# Mutating an antibody Fv against a muconolactone isomerase domain

The target is a muconolactone isomerase domain-containing protein from a Poribacteria bacterium. All structures and changes in binding here are computed, not measured.

Target sequence: MQIHVNWNVFETVIGSAMIGEVRQHVGPLIGKLMESGKMESHGVYADGRGGFIVLNVDGADEVLSLLYPLHDFATIETRPIVSFQELGEFLQSHAA

Starting Fv: VH: EVQLEQSGAELMKPGASVKISCKATGYKFKFYPIEWIKQRPGHSLEWIGEIWLVLDGEYYNEKVKGKVTFTADASSNTAYMQLSSLTSEDSAVYYCARGFFYFDYWGQGTTLTVSS VL: DIELTQSPATLSVTPGDSVSLSCRASQSIGSFLHWYQQKSHESPRLLIKYASRLESGIPSRFSGSGSGTDFTLSINSVETEDFGVYFCQQAVGWHSTFGGGTKLDIK

Predicted complex (target, then binder):
């Protein structure tokens, strides 16, 4: 299943030095996700305070595990997603 | 009650190989990394690496390249560390611990003695 | 690798004294420093995470401070059970290193 993840550093993470140190934790996590095949895509927001990850996982509890390292310094929002192809296949199979 | 239980002490000859186990209970084993740490007598702690099953990932300190292999058995909630081509420098207490960035639960340690 | 230098190597005190242990990083690690206690013949125990956050179940006489490169573990009114070795640890880049340790001995 695919999960869209939005992460943003806490407002208590103040200044370029502290944000930079948070990135030193996030960057290697992105690298590990890329190597494992658990990540479809990612990006950092232009304000430098967050980003998104699209995860490819076997269950919701994997999302909890993979994102747990971020809990101490970021808010995390997740949403299940489907591709346009998957949506189209579903609609075609249910069209009368 | 998270618990990490390690295999018993090992007495080995130089050139041999040994496999140390770490059995986890009280949490979902595959969702936390297991960290491996070496402590020689009178020395500090040295991070060896980690295994994180949800990623099928093993990550090693470059200083132990070729010496150490991590494996795990998800059905028995057990992580393993194999050390090869043993020398006296491998004599130490080896710990497993539960990661990520800090290690909140530790095994009791496994003493490895390599003597000729 | 990020090196962590602990000082002093040994600190001899009488129960009831207050002490401070230093950990210095070779480069800035923000607040991403953790402290452990290791008593004789025991595995390490996590005391402080993220420089100043006391781990659940750890007595309040332990506290941590610092950010950047200089960190301090403080013990207010040392008890006999506090003697042992204290280690600092960091994991920037998901690569952990430990300090050399400070041994807290009875005077």
């Amino acid at each position: 299943m695919q999960i869209h993840v939005n992460w943003n550093v806490f407002e208590t993470v103040i200044g370029s030095a502290m944000i930079g140190e948070v990135r030193q934790h996030v960057g290697p996590l992105i690298g590990k996700l890329m190597e494992s095949g658990k990540m479809e895509s990612h990006g950092v927001y232009a304000d430098g305070r967050g980003g998104f990850i699209v995860l490819n996982v076997d269950g919701a509890d994997e999302v909890l595990s993979l994102l747990y390292p971020l809990h101490d310094f970021a808010t995390i929002e997740t949403r299940p997603i489907v591709s346009f192809q998957e949506l189209g296949e579903f609609l075609q199979s249910h069209a009368a | 009650e998270v618990q990490l239980e390690q295999s018993g002490a090992e007495l080995m000859k130089p050139g041999a190989s040994v496999k140390i186990s770490c059995k986890a209970t009280g949490y979902k084993f595959k969702f936390y990394p297991i960290e491996w740490i070496k402590q020689r007598p009178g020395h500090s702690l040295e991070w060896i690496g980690e295994i994180w099953l949800v990623l099928d990932g093993e990550y090693y300190n470059e200083k132990v390249k070729g010496k150490v292999t991590f494996t795990a058995d998800a059905s028995s909630n057990t992580a393993y560390m194999q050390l090869s081509s043993l020398t006296s420098e491998d004599s130490a207490v080896y710990y497993c611990a539960r990661g990520f960035f800090y290690f909140d639960y530790w095994g009791q340690g496994t003493t490895l003695t390599v003597s000729s | 690798d990020i090196e962590l230098t602990q000082s002093p190597a040994t600190l001899s005190v009488t129960p009831g004294d207050s002490v401070s242990l230093s950990c210095r990083a070779s480069q800035s690690i923000g607040s991403f420093l953790h402290w452990y206690q290791q008593k004789s013949h025991e595995s390490p125990r996590l005391l402080i995470k993220y420089a100043s956050r006391l781990e659940s179940g750890i007595p309040s006489r332990f506290s941590g401070s610092g950010s950047g490169t200089d960190f301090t573990l403080s013990i207010n009114s040392v008890e006999t059970e506090d003697f042992g070795v204290y280690f600092c640890q960091q994991a920037v880049g998901w690569h952990s290193t430990f300090g050399g340790g400070t041994k807290l001995d009875i005077k």

H: and L: mark the binder's heavy and light chains, and unprefixed residues belong to the target. Numbering is sequential along each chain.

The starting design sits on a mostly helical surface. H:Trp52 covers Leu29 and Leu66, H:Phe101 meets His25, Pro69 and Phe73, and L:Trp94 lies along the helix from His25 to Lys32. Salt bridges join H:Lys28 to Asp61, H:Lys30 to Glu62, H:Glu50 to Lys32 and L:Arg53 to Asp72.

## Step 1

With H:F31L and L:Y50R, predicted binding rises over the starting design. In CDR-L2, L:Arg50 turns tyrosine's hydrogen bond with Asp72 into a salt bridge, plausibly a better match for the carboxylate. In CDR-H1, the smaller H:Leu31 gives up Glu62 but keeps Asp61 and Ser65. This variant becomes the current lead.

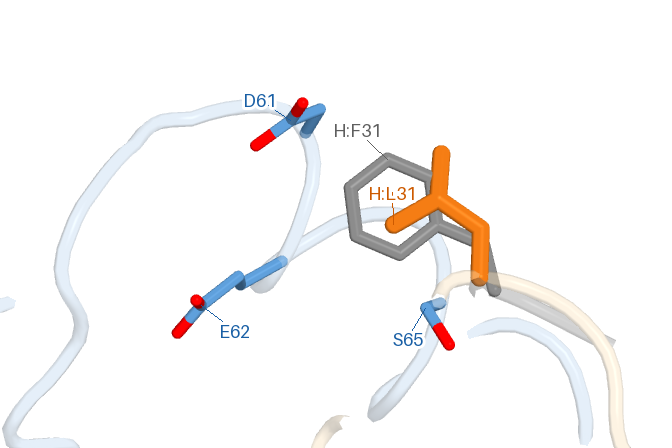
H:F31L beside Asp61, Glu62 and Ser65, with the old side chain gray, the new one orange and target residues blue. Dashes in these pictures mark polar contacts in a single prediction; a bond that most other predictions lack is treated as absent in the text.

## Step 2

Modelled binding, given H:W52D and H:F101Y, drops far below the current lead. H:Trp52 covers Leu29 and Leu66 and hydrogen-bonds to Ser65, whereas the short, charged aspartate finds no lasting partner. H:Tyr101 keeps phenylalanine's contacts, so losing the indole is the likelier cause.

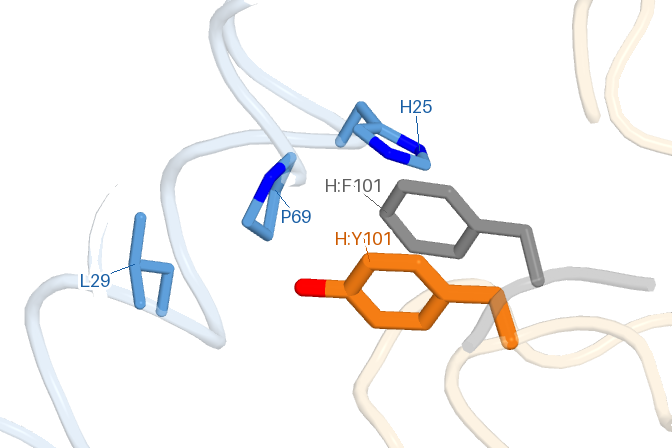
H:F101Y with His25, Leu29 and Pro69.

## Step 3

Following H:Y32E and H:L55V, the binder is expected to bind more tightly. H:Glu32 grazes Ser65, where tyrosine had no stable contact. H:Val55 in CDR-H2 keeps Ser36 but lets go of Lys32 and Leu66. These contacts do not explain the gain. Both mutations carry forward.

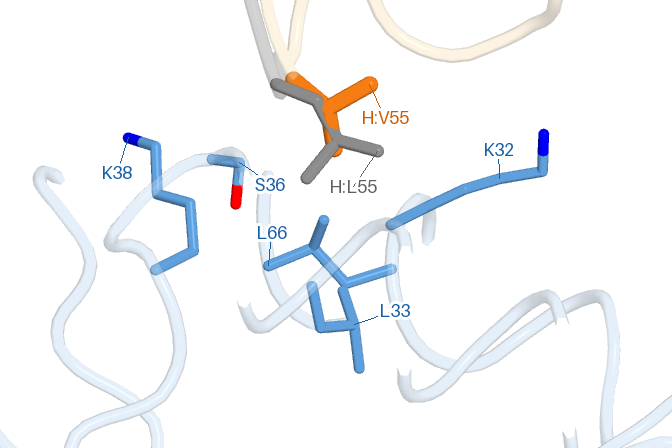
H:L55V with Lys32, Leu33, Ser36, Lys38 and Leu66.

## Step 4

Consider H:L31E and L:A91S: predicted affinity falls relative to the current lead. H:Glu31 retains the backbone hydrogen bond to Ser65 but puts a negative charge beside Asp61, where leucine rested, suggesting repulsion. The H:Lys30 bridge to Glu62 also goes. L:Ser91, like alanine, only brushes His25.

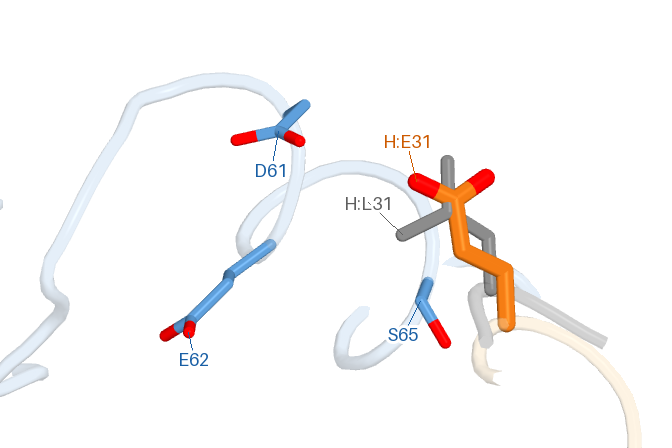
H:L31E with Asp61, Glu62 and Ser65.

## Step 5

If the binder takes H:F100H and L:F32G, the complex is predicted to form more readily. In CDR-L1, L:Gly32 trades ring contacts with His25 and Phe73 for a backbone hydrogen bond to Glu21. L:Arg50 now bridges to Glu21, perhaps using the vacated space. In CDR-H3, H:His100 keeps Pro69 but loses Tyr68, and H:Tyr102 settles against Asp72. Both mutations join the current lead.

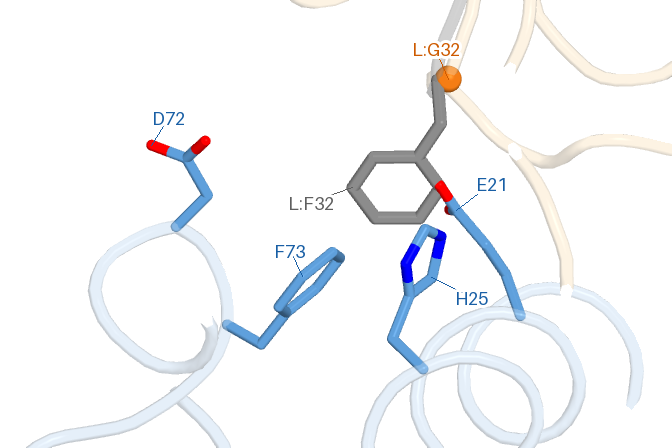
L:F32G with Glu21, His25, Asp72 and Phe73.

## Step 6

Note on L:G30Y and L:R50D: computed binding goes down sharply. L:Tyr30 spreads over Ala17, Gly20, Glu21 and Gln24, where glycine hardly reached Glu21. L:Asp50, however, forfeits the Glu21 salt bridge and the packing against Asp72 and Phe73. Its negative charge near Asp72 probably adds to the cost.

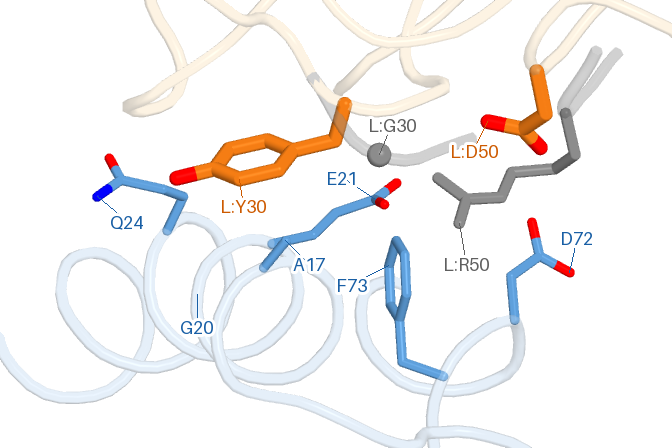
L:G30Y and L:R50D with Ala17, Gly20, Glu21, Gln24, Asp72 and Phe73.

## Step 7

With L:G32L and L:G93S, binding drops in the model. L:Leu32 reaches His25 and Phe73 but loses the backbone bond to Glu21, and L:Arg50 switches its bridge from Glu21 to Asp72. In CDR-L3, L:Ser93 loses glycine's backbone bond with Gln24. Either site may prefer having no side chain.

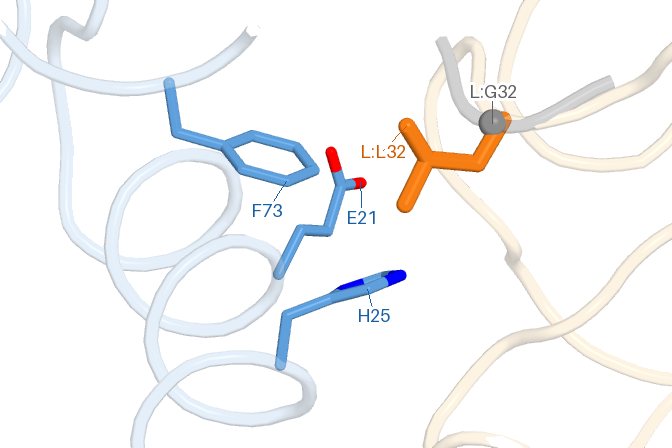
L:G32L with Glu21, His25 and Phe73.

## Step 8

Predicted binding, given H:H100V and L:G93D, falls. Valine rests on Pro69 as histidine does, though H:Tyr102 stops packing against Asp72. L:Asp93 only skims Gln24 and Pro28. New hydrogen bonds from L:Val92 to His25 apparently do not make up for the missing backbone link to Gln24.

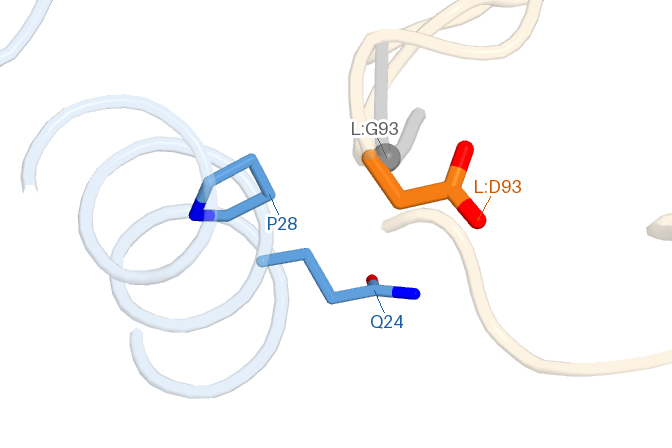
L:G93D with Gln24 and Pro28.

## Step 9

Following L:A91R and L:G93I, the binder is expected to bind far less tightly. In the current lead, L:Ala91 sits at the edge of His25 and L:Gly93 bonds to Gln24. Two bulky replacements may crowd CDR-L3, but the variant cannot be placed reliably, so its contacts are unknown.

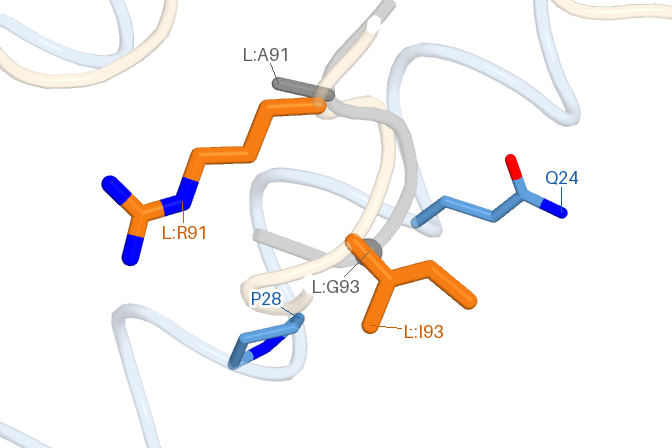
L:G93I and L:A91R with Gln24 and Pro28.

## Step 10

Consider H:Y59H and L:G93Y: modelled affinity is greatly lowered. H:His59 keeps little of tyrosine's contact with Lys32. L:Tyr93 lies against Gln24 and hydrogen-bonds to it, but the bond between the two backbones is gone. CDR-H3 also loses Phe73 and Asp72, suggesting a wider shift.

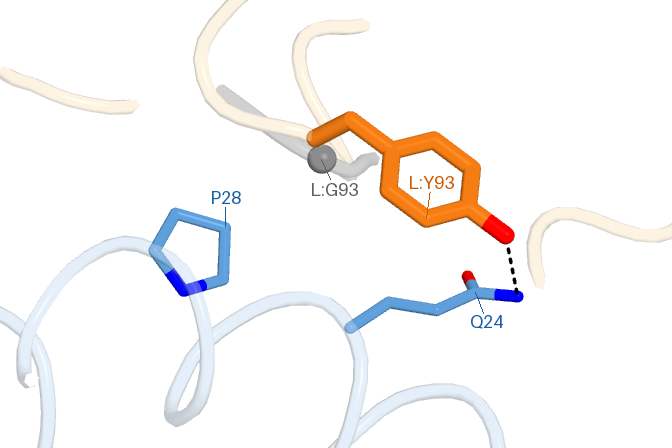
L:G93Y with Gln24 and Pro28.

## Step 11

If the binder takes H:F101I and L:R53E, the complex is predicted to form much less readily. H:Ile101 keeps His25 but misses Pro69 and Phe73, which the ring reaches. The charge reversal at L:Arg53 removes its salt bridge with Asp72. Both losses could contribute.

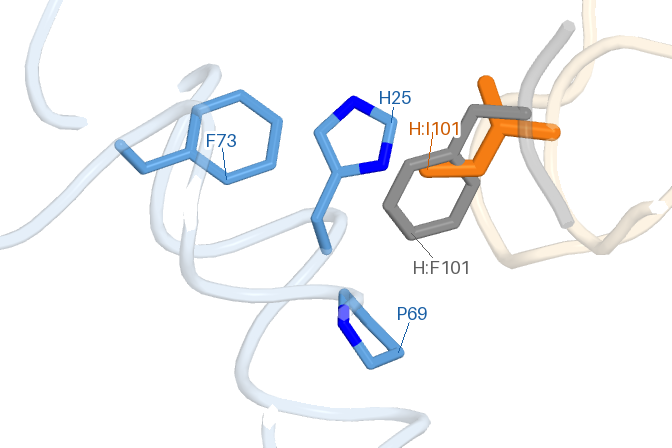
H:F101I with His25, Pro69 and Phe73.

## Step 12

Note on L:G32N and L:A91R: predicted binding falls steeply. The pose is too uncertain to show what becomes of glycine's bond to Glu21 or alanine's light touch on His25. Step 9 shares L:A91R and this uncertainty, which casts suspicion on the long, charged arginine without isolating it.

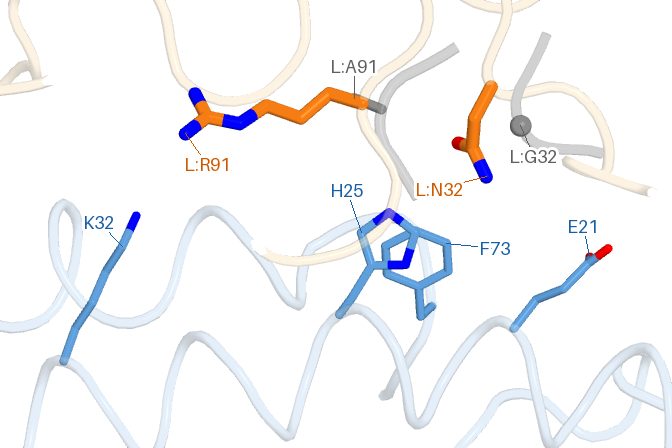
L:G32N and L:A91R with Glu21, His25, Lys32 and Phe73.

## Step 13

With H:F101L and L:G30V, modelled binding drops heavily. H:Leu101 holds His25 and Phe73 but loses Pro69. L:Val30 gains packing against Ala17, Met18 and Glu21, while backbone bonds from L:Ser31 to Glu21 and L:Gly93 to Gln24 disappear. As in step 11, an aliphatic chain seems a poor substitute for the flat ring.

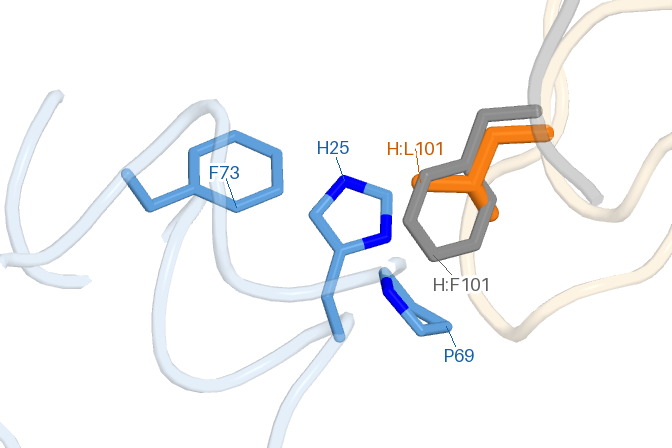
H:F101L with His25, Pro69 and Phe73.

## Step 14

Computed binding, given H:W52D and L:W94Y, is far weaker. H:Asp52 forms a salt bridge with Lys32 but abandons Leu29, Ser65 and Leu66. L:Tyr94 keeps Pro28, Leu29 and Lys32 while losing Pro69 and His25, including the hydrogen bond. Charge pairing apparently cannot replace the two broad indoles.

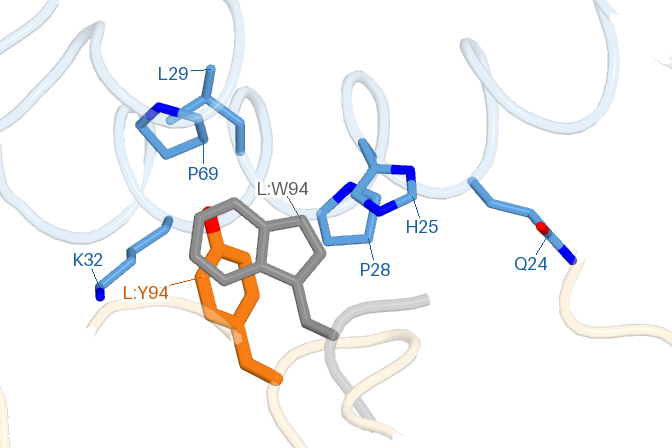
L:W94Y with Gln24, His25, Pro28, Leu29, Lys32 and Pro69.

## Step 15

Following H:L31D and H:Y102K, the binder is expected to bind much less tightly. The mutations replace a leucine lying against Asp61 and Ser65 and a tyrosine hydrogen-bonded to Asp72. Repulsion from Asp61 would fit step 4, but there is no dependable pose to support this.

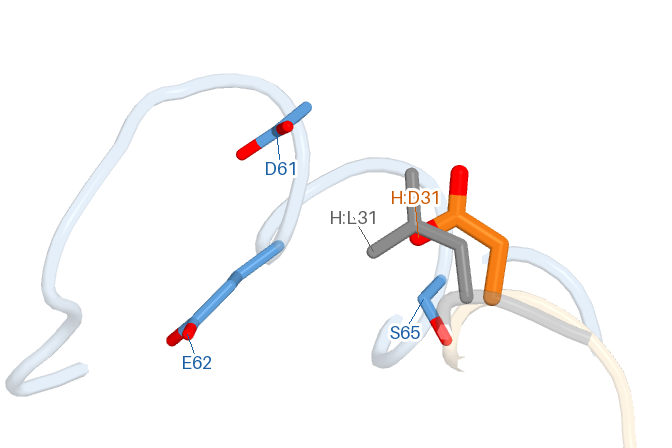
H:L31D, laid onto the current lead's pose, with Asp61, Glu62 and Ser65.

## Step 16

Consider H:Y102F and L:W94S: predicted affinity is much lower. Lacking the hydroxyl, H:Phe102 no longer holds Asp72. The small L:Ser94 keeps none of tryptophan's contacts with His25, Pro28, Leu29, Lys32 and Pro69, probably the greater loss.

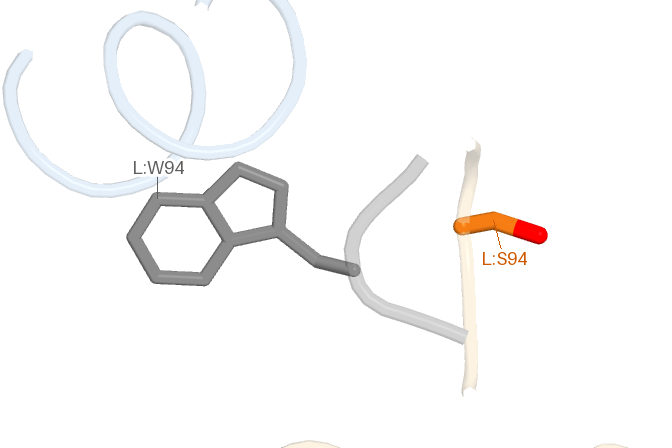
L:W94S, with the current lead laid onto the new pose and no target residue near enough to draw.

## Step 17

If the binder takes H:Y59I and L:G93A, the modelled complex forms less readily. H:Ile59 scarcely reaches Lys32, which the tyrosine ring lies against. L:Ala93 loses the backbone bond to Gln24, and L:Trp94 stops packing against His25. Even a methyl group may be too much here.

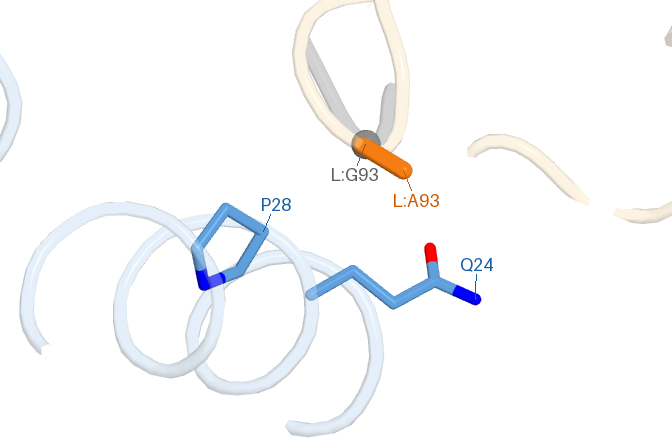
L:G93A with Gln24 and Pro28.

## Step 18

Note on H:Y59I and L:I29L: predicted binding goes down. H:Ile59 again loosens the contact with Lys32, while L:Leu29, like isoleucine, only grazes Glu21. The L:Gly93 bond to Gln24 disappears although the glycine remains, so its loss in step 17 may not be alanine's doing alone.

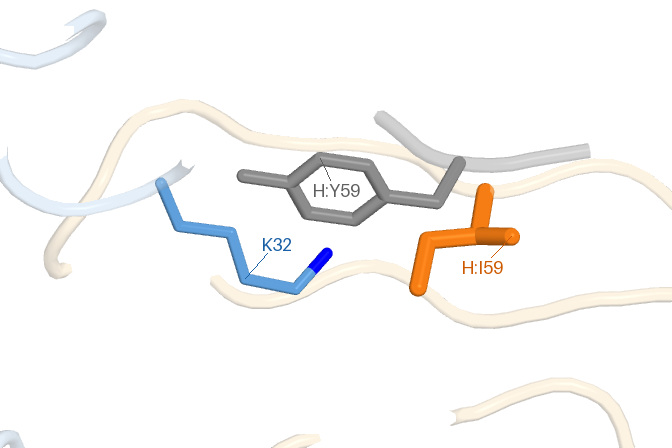
H:Y59I with Lys32.

## What this target wants

The best design is the lead from step 5, carrying H:F31L, H:Y32E, H:L55V, H:F100H, L:F32G and L:Y50R. It is predicted to bind far better than the start, and its interface is modelled with confidence.

Final Fv: VH: EVQLEQSGAELMKPGASVKISCKATGYKFKLEPIEWIKQRPGHSLEWIGEIWLVVDGEYYNEKVKGKVTFTADASSNTAYMQLSSLTSEDSAVYYCARGHFYFDYWGQGTTLTVSS VL: DIELTQSPATLSVTPGDSVSLSCRASQSIGSGLHWYQQKSHESPRLLIKRASRLESGIPSRFSGSGSGTDFTLSINSVETEDFGVYFCQQAVGWHSTFGGGTKLDIK

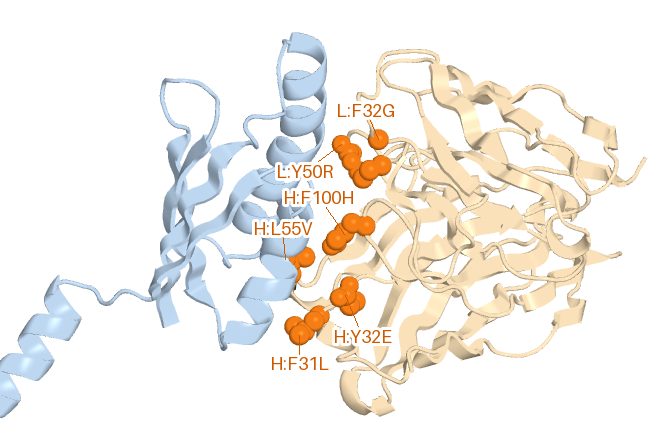
The final complex, with the target pale blue, the binder pale orange and side chains that differ from the start as orange spheres.

Because mutations come in pairs, preferences at single positions are inferences. The predictions favor an aromatic core: H:Trp52 over Leu29 and Leu66, H:Phe101 across His25, Pro69 and Phe73, and L:Trp94 along His25 to Lys32. Beside it, H:Tyr59 rests on Lys32 and H:Tyr102 hydrogen-bonds to Asp72.

They favor positive charge facing the target's acids, with L:Arg50 at Glu21 and L:Arg53 at Asp72, and an uncharged H:Leu31 beside the H:Lys28 bridge to Asp61. They also favor L:Gly32 and L:Gly93, whose backbones bond to Glu21 and Gln24.

They disfavor acids in place of H:Leu31, H:Trp52, L:Arg50 or L:Arg53, smaller side chains in the aromatic core, and bulk at L:Ala91 or L:Gly93. Extra packing from replacing L:Gly30 does not rescue variants that give up a core ring or a salt bridge.